User: The target is a winged helix-turn-helix transcriptional regulator from an unclassified Leisingera, possibly just one domain of it: MTDHSPEICRSECLLNGALEFFGDCWSLLIVRDLLQGPKQFSQILRMEEGISTGTLTNRLSRLVSLGVLARQVCENDRRAVSYELTDKGRALEPVLLEMALWMAEHTDTEFPPEDLEMLHGRAREICQTRMNRDG

The starting binder is a nanobody: QVQLQESGGGLVQPGGSLRLSCAASGSISSSNAMGWYRQTPGNQRELVATITSSGSTYYADSLKGRFTISRENAENTVYLQMNSLKPEDTAIYYCKYTDLIAALYGEAYWGQGTQVTVSS

Modelled complex:
């Protein structure tokens, strides 16, 4: 059953497809935390937003199966498992940046101007890299 | 991890001047911002001045012209020159460090705070 043709839930729209992957409240926050580097389950569980153990288990399993994360077992302690972003997962960074920038521009949320400049600076850097690669 | 070393506070008379400094060490990103926020009892921290590694500056509007922020990138050190000090400038001044990851996460590194007291 699970190895049949891909299930088309609602449409062939790419945005719909992205929401099937990341349209919950937790998946992109897990990606955010792993931008800092590899983390164990307990470290991710401590995120300020307060994810449950059951939800975290489910989301990590799904993100690994999608190739967004890699799960690593520590050689010296086989109970020690860490998660890290793959190259595919790191490619979500521009998505996170644009979501944060949209919030800063279109809502009443106060955001420190120096922090905004850090986000804008990175967004400009990514855009320049894409132009150089395509050019 | 980032550690912040603050100095330069103290007691000064109205109209006087002080210079604060803050040096960052540890895992410092080449693209970062540093500066100061201040806090009085019962109030939220408020922006005083920050400066990015590229040289962009941000000031609270009410402090513009009296306070000047500058930075020495080679040492990851920022300086706040505070002139024409008034009693309402009395506060704890906290050094702030941020970079891309901290900003995206909604976090920052903070110093322990430096008391500035302006009174006769």
């Amino acid at each position: 059953m699970t190895d049949h043709s891909p299930e088309i839930c609602r449409s062939e729209c790419l945005l719909n497809g992205a929401l099937e992957f990341f349209g919950d409240c937790w998946s992109l926050l897990i990606v955010r935390d792993l931008l800092q580097g590899p983390k164990q389950f307990s470290q991710i569980l401590r995120m300020e937003e307060g994810i449950s153990t059951g939800t975290l288990t489910n989301r990590l399993s799904r993100l690994v199966s999608l190739g967004v994360l890699a799960r690593q077992v520590c050689e010296n302690d086989r109970r020690a498992v860490s998660y890290e972003l793959t190259d595919k997962g790191r490619a979500l960074e521009p998505v996170l940046l644009e979501m944060a920038l949209w919030m800063a521009e279109h809502t009443d949320t106060e955001f420190p101007p120096e922090d905004l400049e850090m986000l804008h600076g990175r967004a400009r850097e990514i855009c320049q890299t894409r132009m150089n690669r395509d050019g | 991890q980032v550690q912040l070393q603050e100095s330069g506070g103290g007691l000064v008379q109205p109209g006087g001047s002080l210079r604060l400094s803050c040096a960052a060490s540890g895992s410092i990103s080449s693209s970062n911002a540093m500066g100061w926020y201040r806090q009085t009892p019962g109030n939220q921290r408020e922006l005083v001045a920050t400066i990015t590694s590229s040289g962009s500056t941000y000031y609270a509007d009410s402090l513009k012209g009296r306070f000047t922020i500058s930075r020495e990138n080679a040492e990851n050190t920022v300086y706040l020159q505070m002139n024409s000090l008034k009693p309402e400038d009395t506060a704890i001044y906290y050094c702030k460090y941020t970079d891309l990851i901290a900003a995206l996460y909604g976090e920052a590194y903070w110093g322990q705070g430096t008391q500035v007291t302006v009174s006769s």

Where do they meet?

Expert: Numbering runs sequentially along each chain, with no antibody scheme. The nanobody's A33, Y37, T50 and Y58 gather around target E114, and its K96 forms salt bridges with E114 and D115. T52 lies against target E117 and M118, while CDR3 extends to target R32, D33, Q36, L119 and R122. All structures and effects here are computed predictions, assessed at the interface, rather than measurements.

User: What does L100V/I101Y do to the nanobody?

Expert: The modelled interaction gets stronger, making this variant the current lead. In CDR3, V100 keeps leucine's contact with target R122 and trades L119 for M118. Where isoleucine touched Q36, Y101 reaches target L35 and hydrogen-bonds to E93. Tyrosine suits such a mixed greasy and polar patch, though either swap could be responsible.

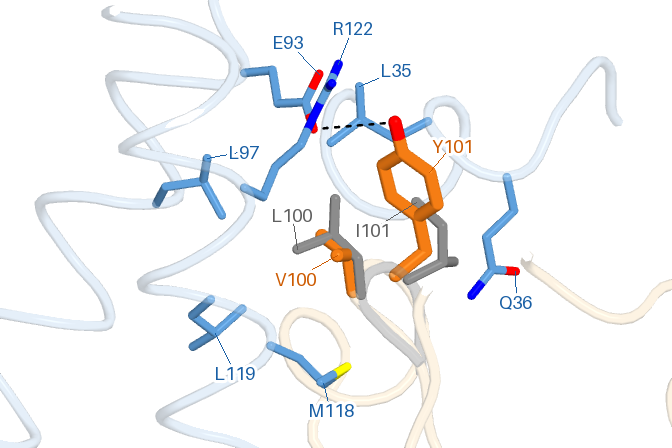
L100V/I101Y near target L35, E93, M118 and R122, with old side chains gray, new ones orange and target residues blue. Dashes in these pictures mark polar contacts in a single prediction; only those that persist from model to model count as bonds in the text.

User: And T52R, in CDR2?

Expert: The modelled interaction is much weaker, with no reliable pose. T52 rests against target M118, and arginine may be too long for that space despite the acidic residues nearby.

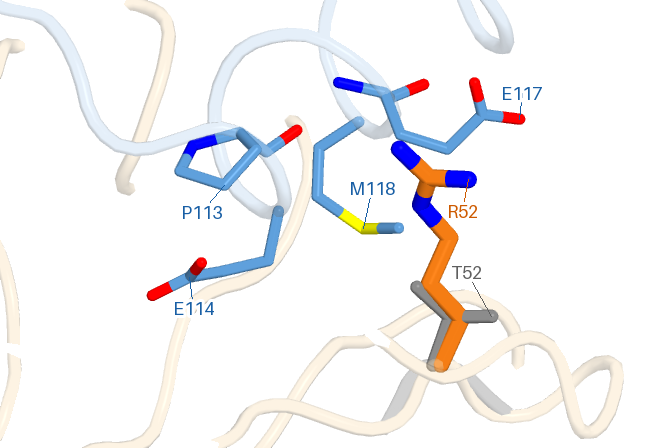
T52R laid onto the earlier pose, near target E114, E117 and M118.

User: What about T52F/Y58F?

Expert: This also greatly weakens the modelled interaction and leaves the pose uncertain. The lead has T52 against target M118 and Y58 against P113 and E114. Position 58 loses only a hydroxyl, so I suspect the added bulk at 52.

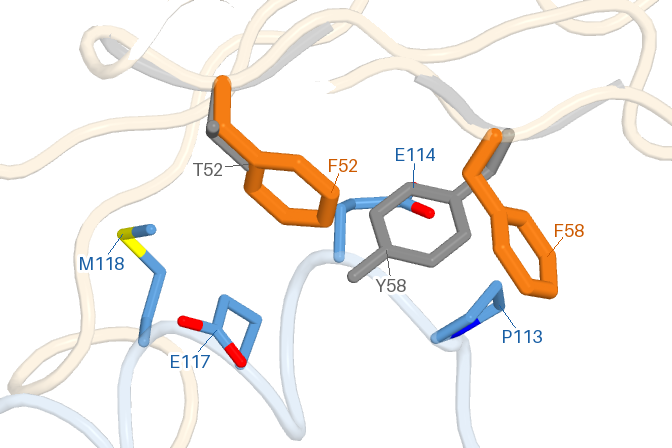
T52F/Y58F laid onto the earlier pose, near target P113, E114 and M118.

User: How does T50V/Y58W/D99E fare?

Expert: It gives a far weaker modelled interaction, without a dependable pose. Valine cannot make T50's hydrogen bond to target E114, tryptophan enlarges the ring beside P113, and glutamate lengthens a CDR3 residue that only grazes M118. Their effects cannot be separated.

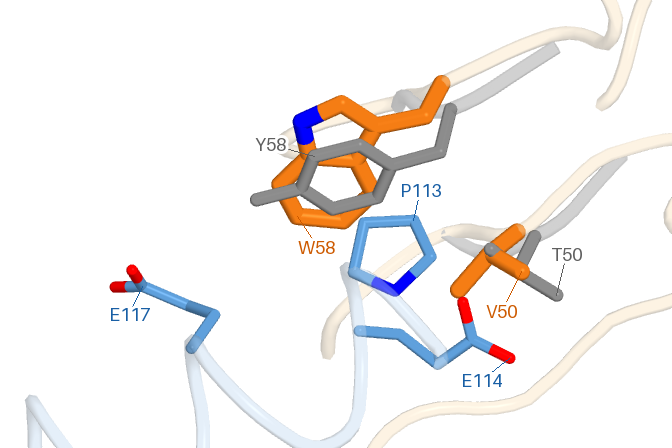
T50V and Y58W laid onto the earlier pose, near target P113, E114 and E117.

User: And S31Y/A33S/T50R?

Expert: The modelled interaction weakens sharply, and no trustworthy pose emerges. In CDR1, S31 only brushes target M118, but A33 sits against E114, as does T50. Arginine might crowd that glutamate's surroundings, though any of the three swaps could contribute.

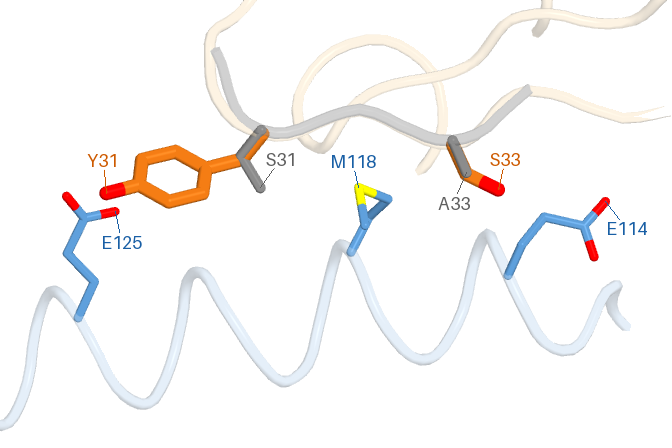
S31Y and A33S laid onto the earlier pose, near target E114 and M118.

User: What happens with T50P/S56R/Y58F?

Expert: The modelled interaction strengthens, and all three CDR2 swaps enter the current lead. P50 stays against target E114 without threonine's hydrogen bond. R56 forms a salt bridge with E117, where serine had no steady contact, and F58 covers E117 as well as P113 and E114. Nanobody L47 also gains contact with P113, and T98 a hydrogen bond to D115. The new charge pair is a plausible contributor, but it is not isolated.

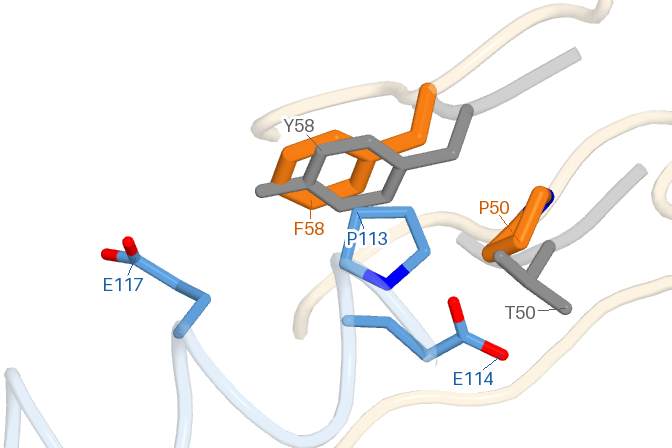
T50P and Y58F beside target P113, E114 and E117.

User: What does A33I/F58K/D99T do?

Expert: It makes the modelled interaction much weaker, with the placement unresolved. Isoleucine adds bulk where A33 meets target E114 and M118, and lysine removes the ring covering P113. Either seems likelier to matter than the swap at the peripheral D99.

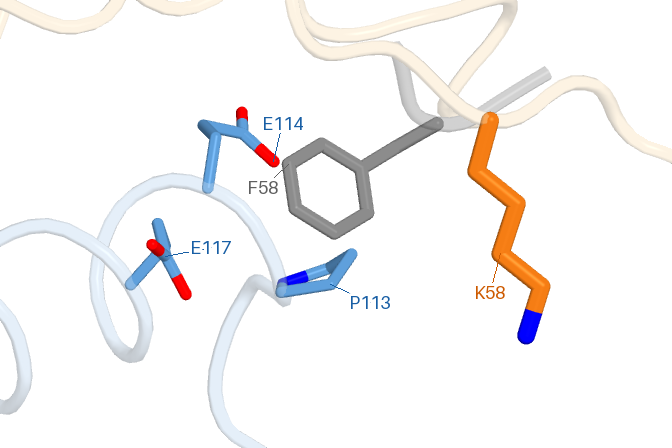
F58K laid onto the earlier pose, near target P113, E114 and E117.

User: What about Y101V alone?

Expert: The modelled interaction becomes far weaker. Valine still touches target L35, as tyrosine does, and adds Q36. Elsewhere, though, the nanobody loses contacts from F58 to P113, T98 to D115 and L104 to L96. The large ring may help seat the whole binder.

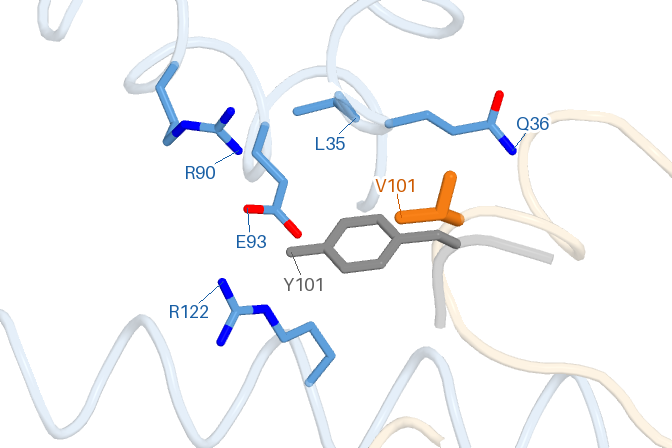
Y101V near target L35, Q36 and E93.

User: And Y101T?

Expert: Again the modelled interaction is much weaker. Threonine touches target L35 and Q36, while F58 leaves P113 and T98 leaves D115. A hydroxyl on a short side chain apparently cannot stand in for tyrosine.

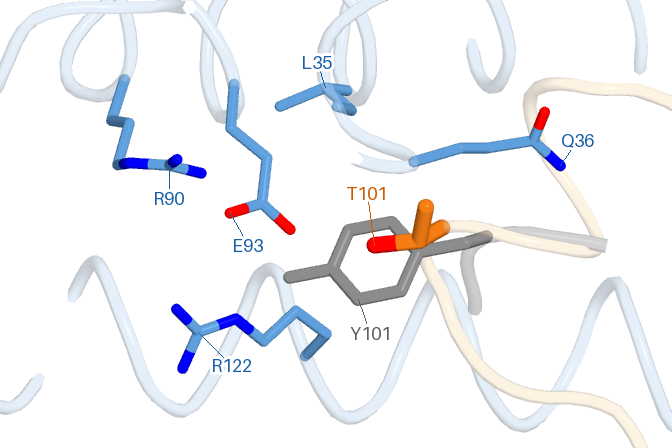
Y101T near target L35, Q36 and E93.

User: How about K96T/Y105Q, both in CDR3?

Expert: The pair greatly weakens the modelled interaction. T96 has no steady contact, so lysine's salt bridges to target E114 and D115 vanish. Q105 keeps tyrosine's contact with R32 and hydrogen-bonds to D33. The lost charge pairs are the likelier cause, although neither swap appears alone.

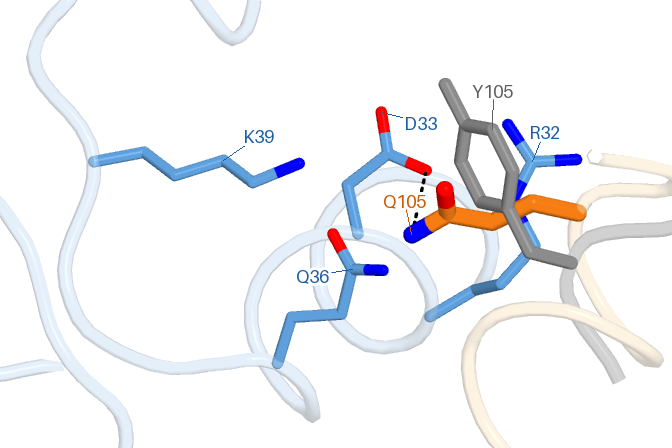
Y105Q near target R32, D33 and K39.

User: What does T98R do?

Expert: The modelled interaction gets far weaker, and the pose cannot be trusted. T98 sits against target D115 and hydrogen-bonds to it. Arginine offers the complementary charge, but probably needs more room than this spot allows.

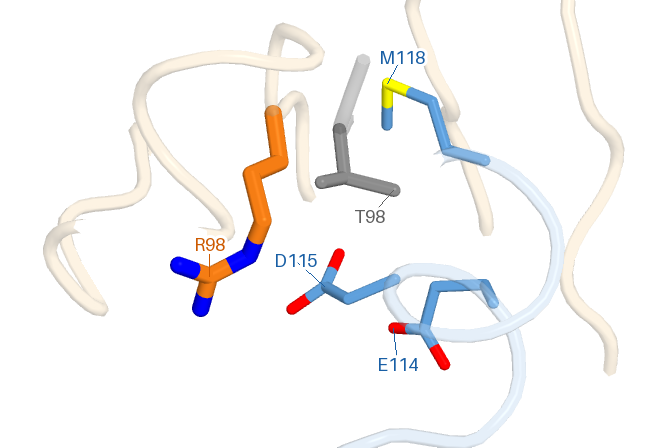
T98R near target E114, D115 and M118.

User: And S31H?

Expert: The modelled interaction is essentially unchanged, so the current lead stays. Histidine, like serine, only skims target M118, which suggests a position at the rim of the interface.

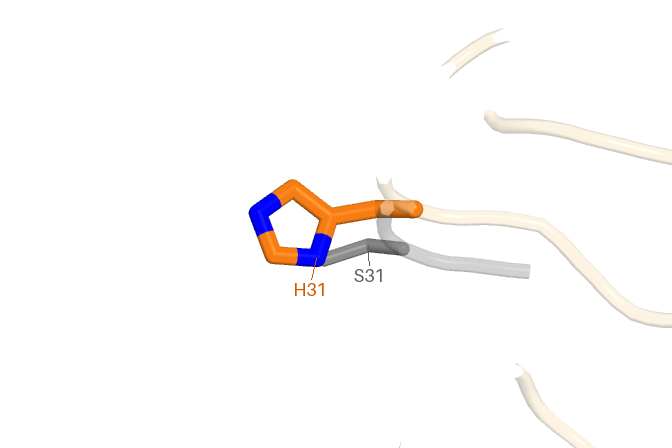
S31H, with no target residue close enough to be drawn.

User: What about F58Q?

Expert: The modelled interaction gets weaker. Phenylalanine covers target P113, E114 and E117, whereas glutamine holds no steady contact, and a few gains in CDR3 do not compensate. A flat ring seems better suited to the proline and the glutamates' carbon chains.

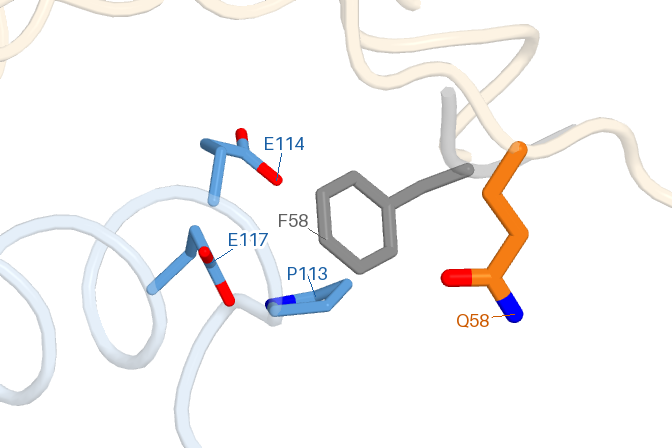
F58Q near target P113, E114 and E117.

User: How does Y105K fare?

Expert: It strengthens the modelled interaction and joins the current lead. Lysine keeps tyrosine's contacts with target R32 and D33 and adds a salt bridge to D33, which probably outweighs the nearby positive charge of target K39. CDR3 contacts also adjust: Y101 gains Q36 and L104 gains R32, while T98 lets go of D115.

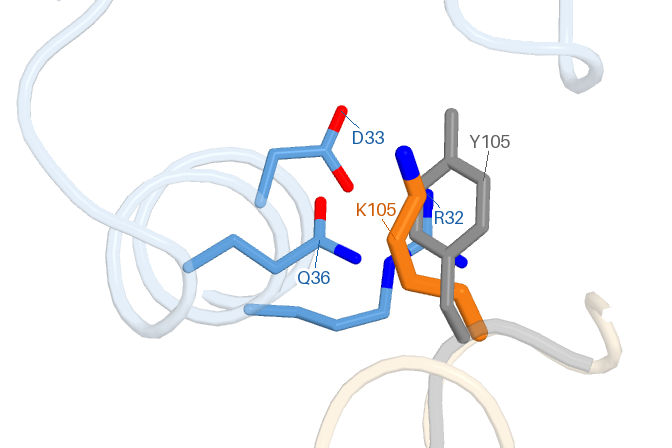
Y105K beside target R32, D33 and Q36.

User: And P50L/F58S?

Expert: The modelled interaction is far weaker. Leucine touches target E114 as proline does, but serine makes none of the ring's contacts. The pose shifts, taking A33 off E114, L47 off P113 and T52 off M118. This fits F58Q, though leucine's bulk may add to the loss.

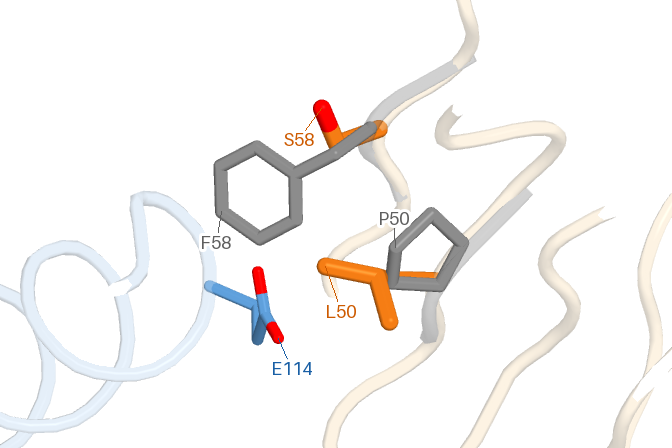
P50L/F58S near target E114, with the old binder laid onto the new pose.

User: What happens with A33R/P50T/Y101G?

Expert: A much weaker modelled interaction results. R33 keeps alanine's contacts and hydrogen-bonds to the backbone of target E114, but T50 hardly reaches that residue and K96 loses its salt bridge to it. Glycine gives up nearly all of Y101's hold on L35, Q36 and E93. Several losses could thus outweigh one new bond.

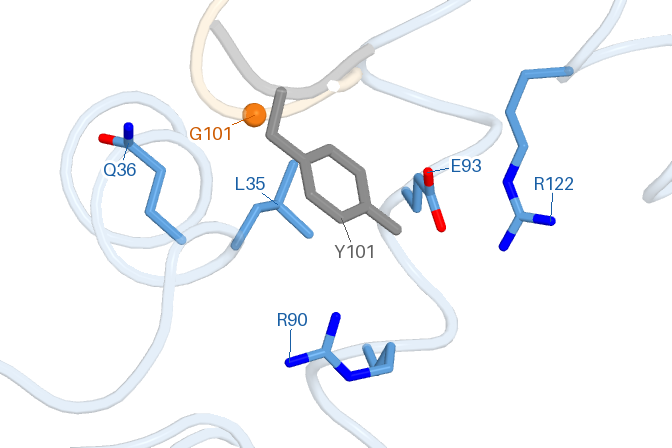
Y101G near target L35, Q36 and E93.

User: What about T52W?

Expert: The modelled interaction weakens greatly. Tryptophan lies against target E114 and E117 instead of threonine's partner M118, while A33 and P50 lose E114 and R56 loses its close fit against E117. As with arginine, a large residue here seems to disrupt its neighbours.

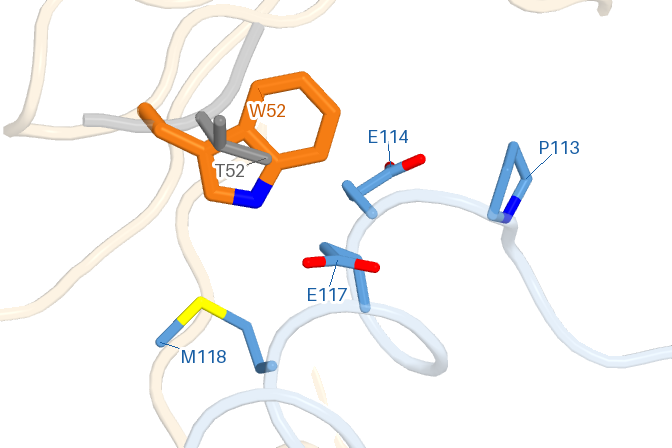
T52W near target E114, E117 and M118.

User: And D99E/Y101N?

Expert: This leaves the modelled interaction far weaker. E99 only grazes target M118, just like aspartate. N101 touches L35 and Q36 but lacks tyrosine's contact and hydrogen bond with E93. Given the single swaps at 101, losing the ring is the likelier cause.

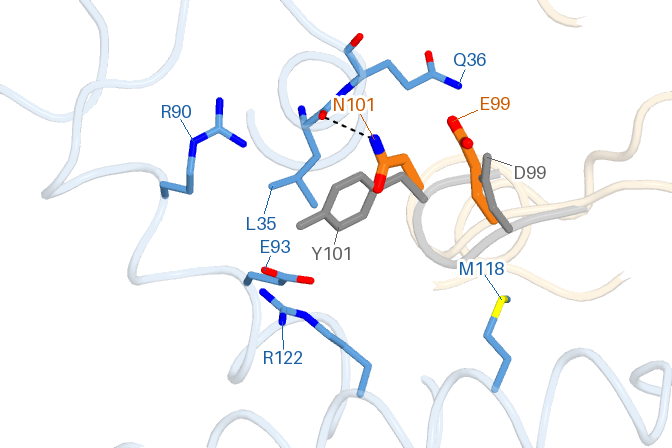
D99E/Y101N near target L35, Q36, E93 and M118.

User: Which design is best overall?

Expert: The current lead, carrying T50P/S56R/Y58F/L100V/I101Y/Y105K. Its modelled interaction is much stronger than the starting nanobody's, and its interface is predicted with confidence.

Its sequence is: QVQLQESGGGLVQPGGSLRLSCAASGSISSSNAMGWYRQTPGNQRELVAPITSSGRTFYADSLKGRFTISRENAENTVYLQMNSLKPEDTAIYYCKYTDVYAALKGEAYWGQGTQVTVSS

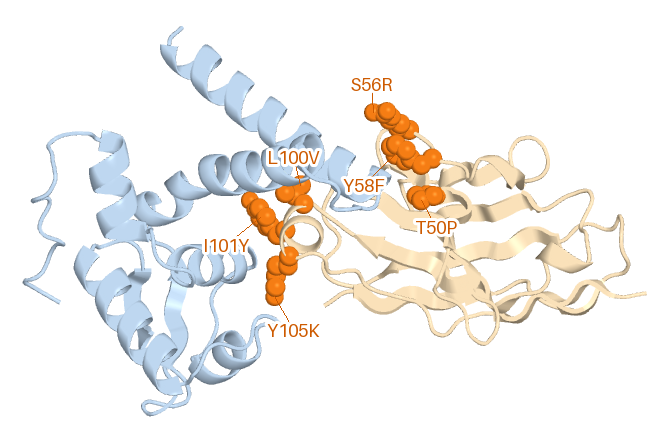
The final complex, with the target pale blue, the binder pale orange and side chains that differ from the start as orange spheres.

User: So what does this target want from a binder?

Expert: The predictions favor positive charges within reach of its acidic residues: binder K96 for E114 and D115, R56 for E117 and K105 for D33, with only the last tested alone. They also favor two aromatic rings, F58 over target P113 and Y101 across L35, Q36 and E93. Around target E114 and M118, the favored arrangement has compact residues at binder positions 33, 50 and 52, with Y37 hydrogen-bonding to E114. V100 and L104 supply nonpolar contact with target M118, L96 and L119.

The predictions argue against replacing either ring with a small or polar residue, against bulk at 52, and probably against removing K96. Positive charge alone is not enough: arginine at 52 or 98 greatly weakens the modelled interaction, probably because it does not fit.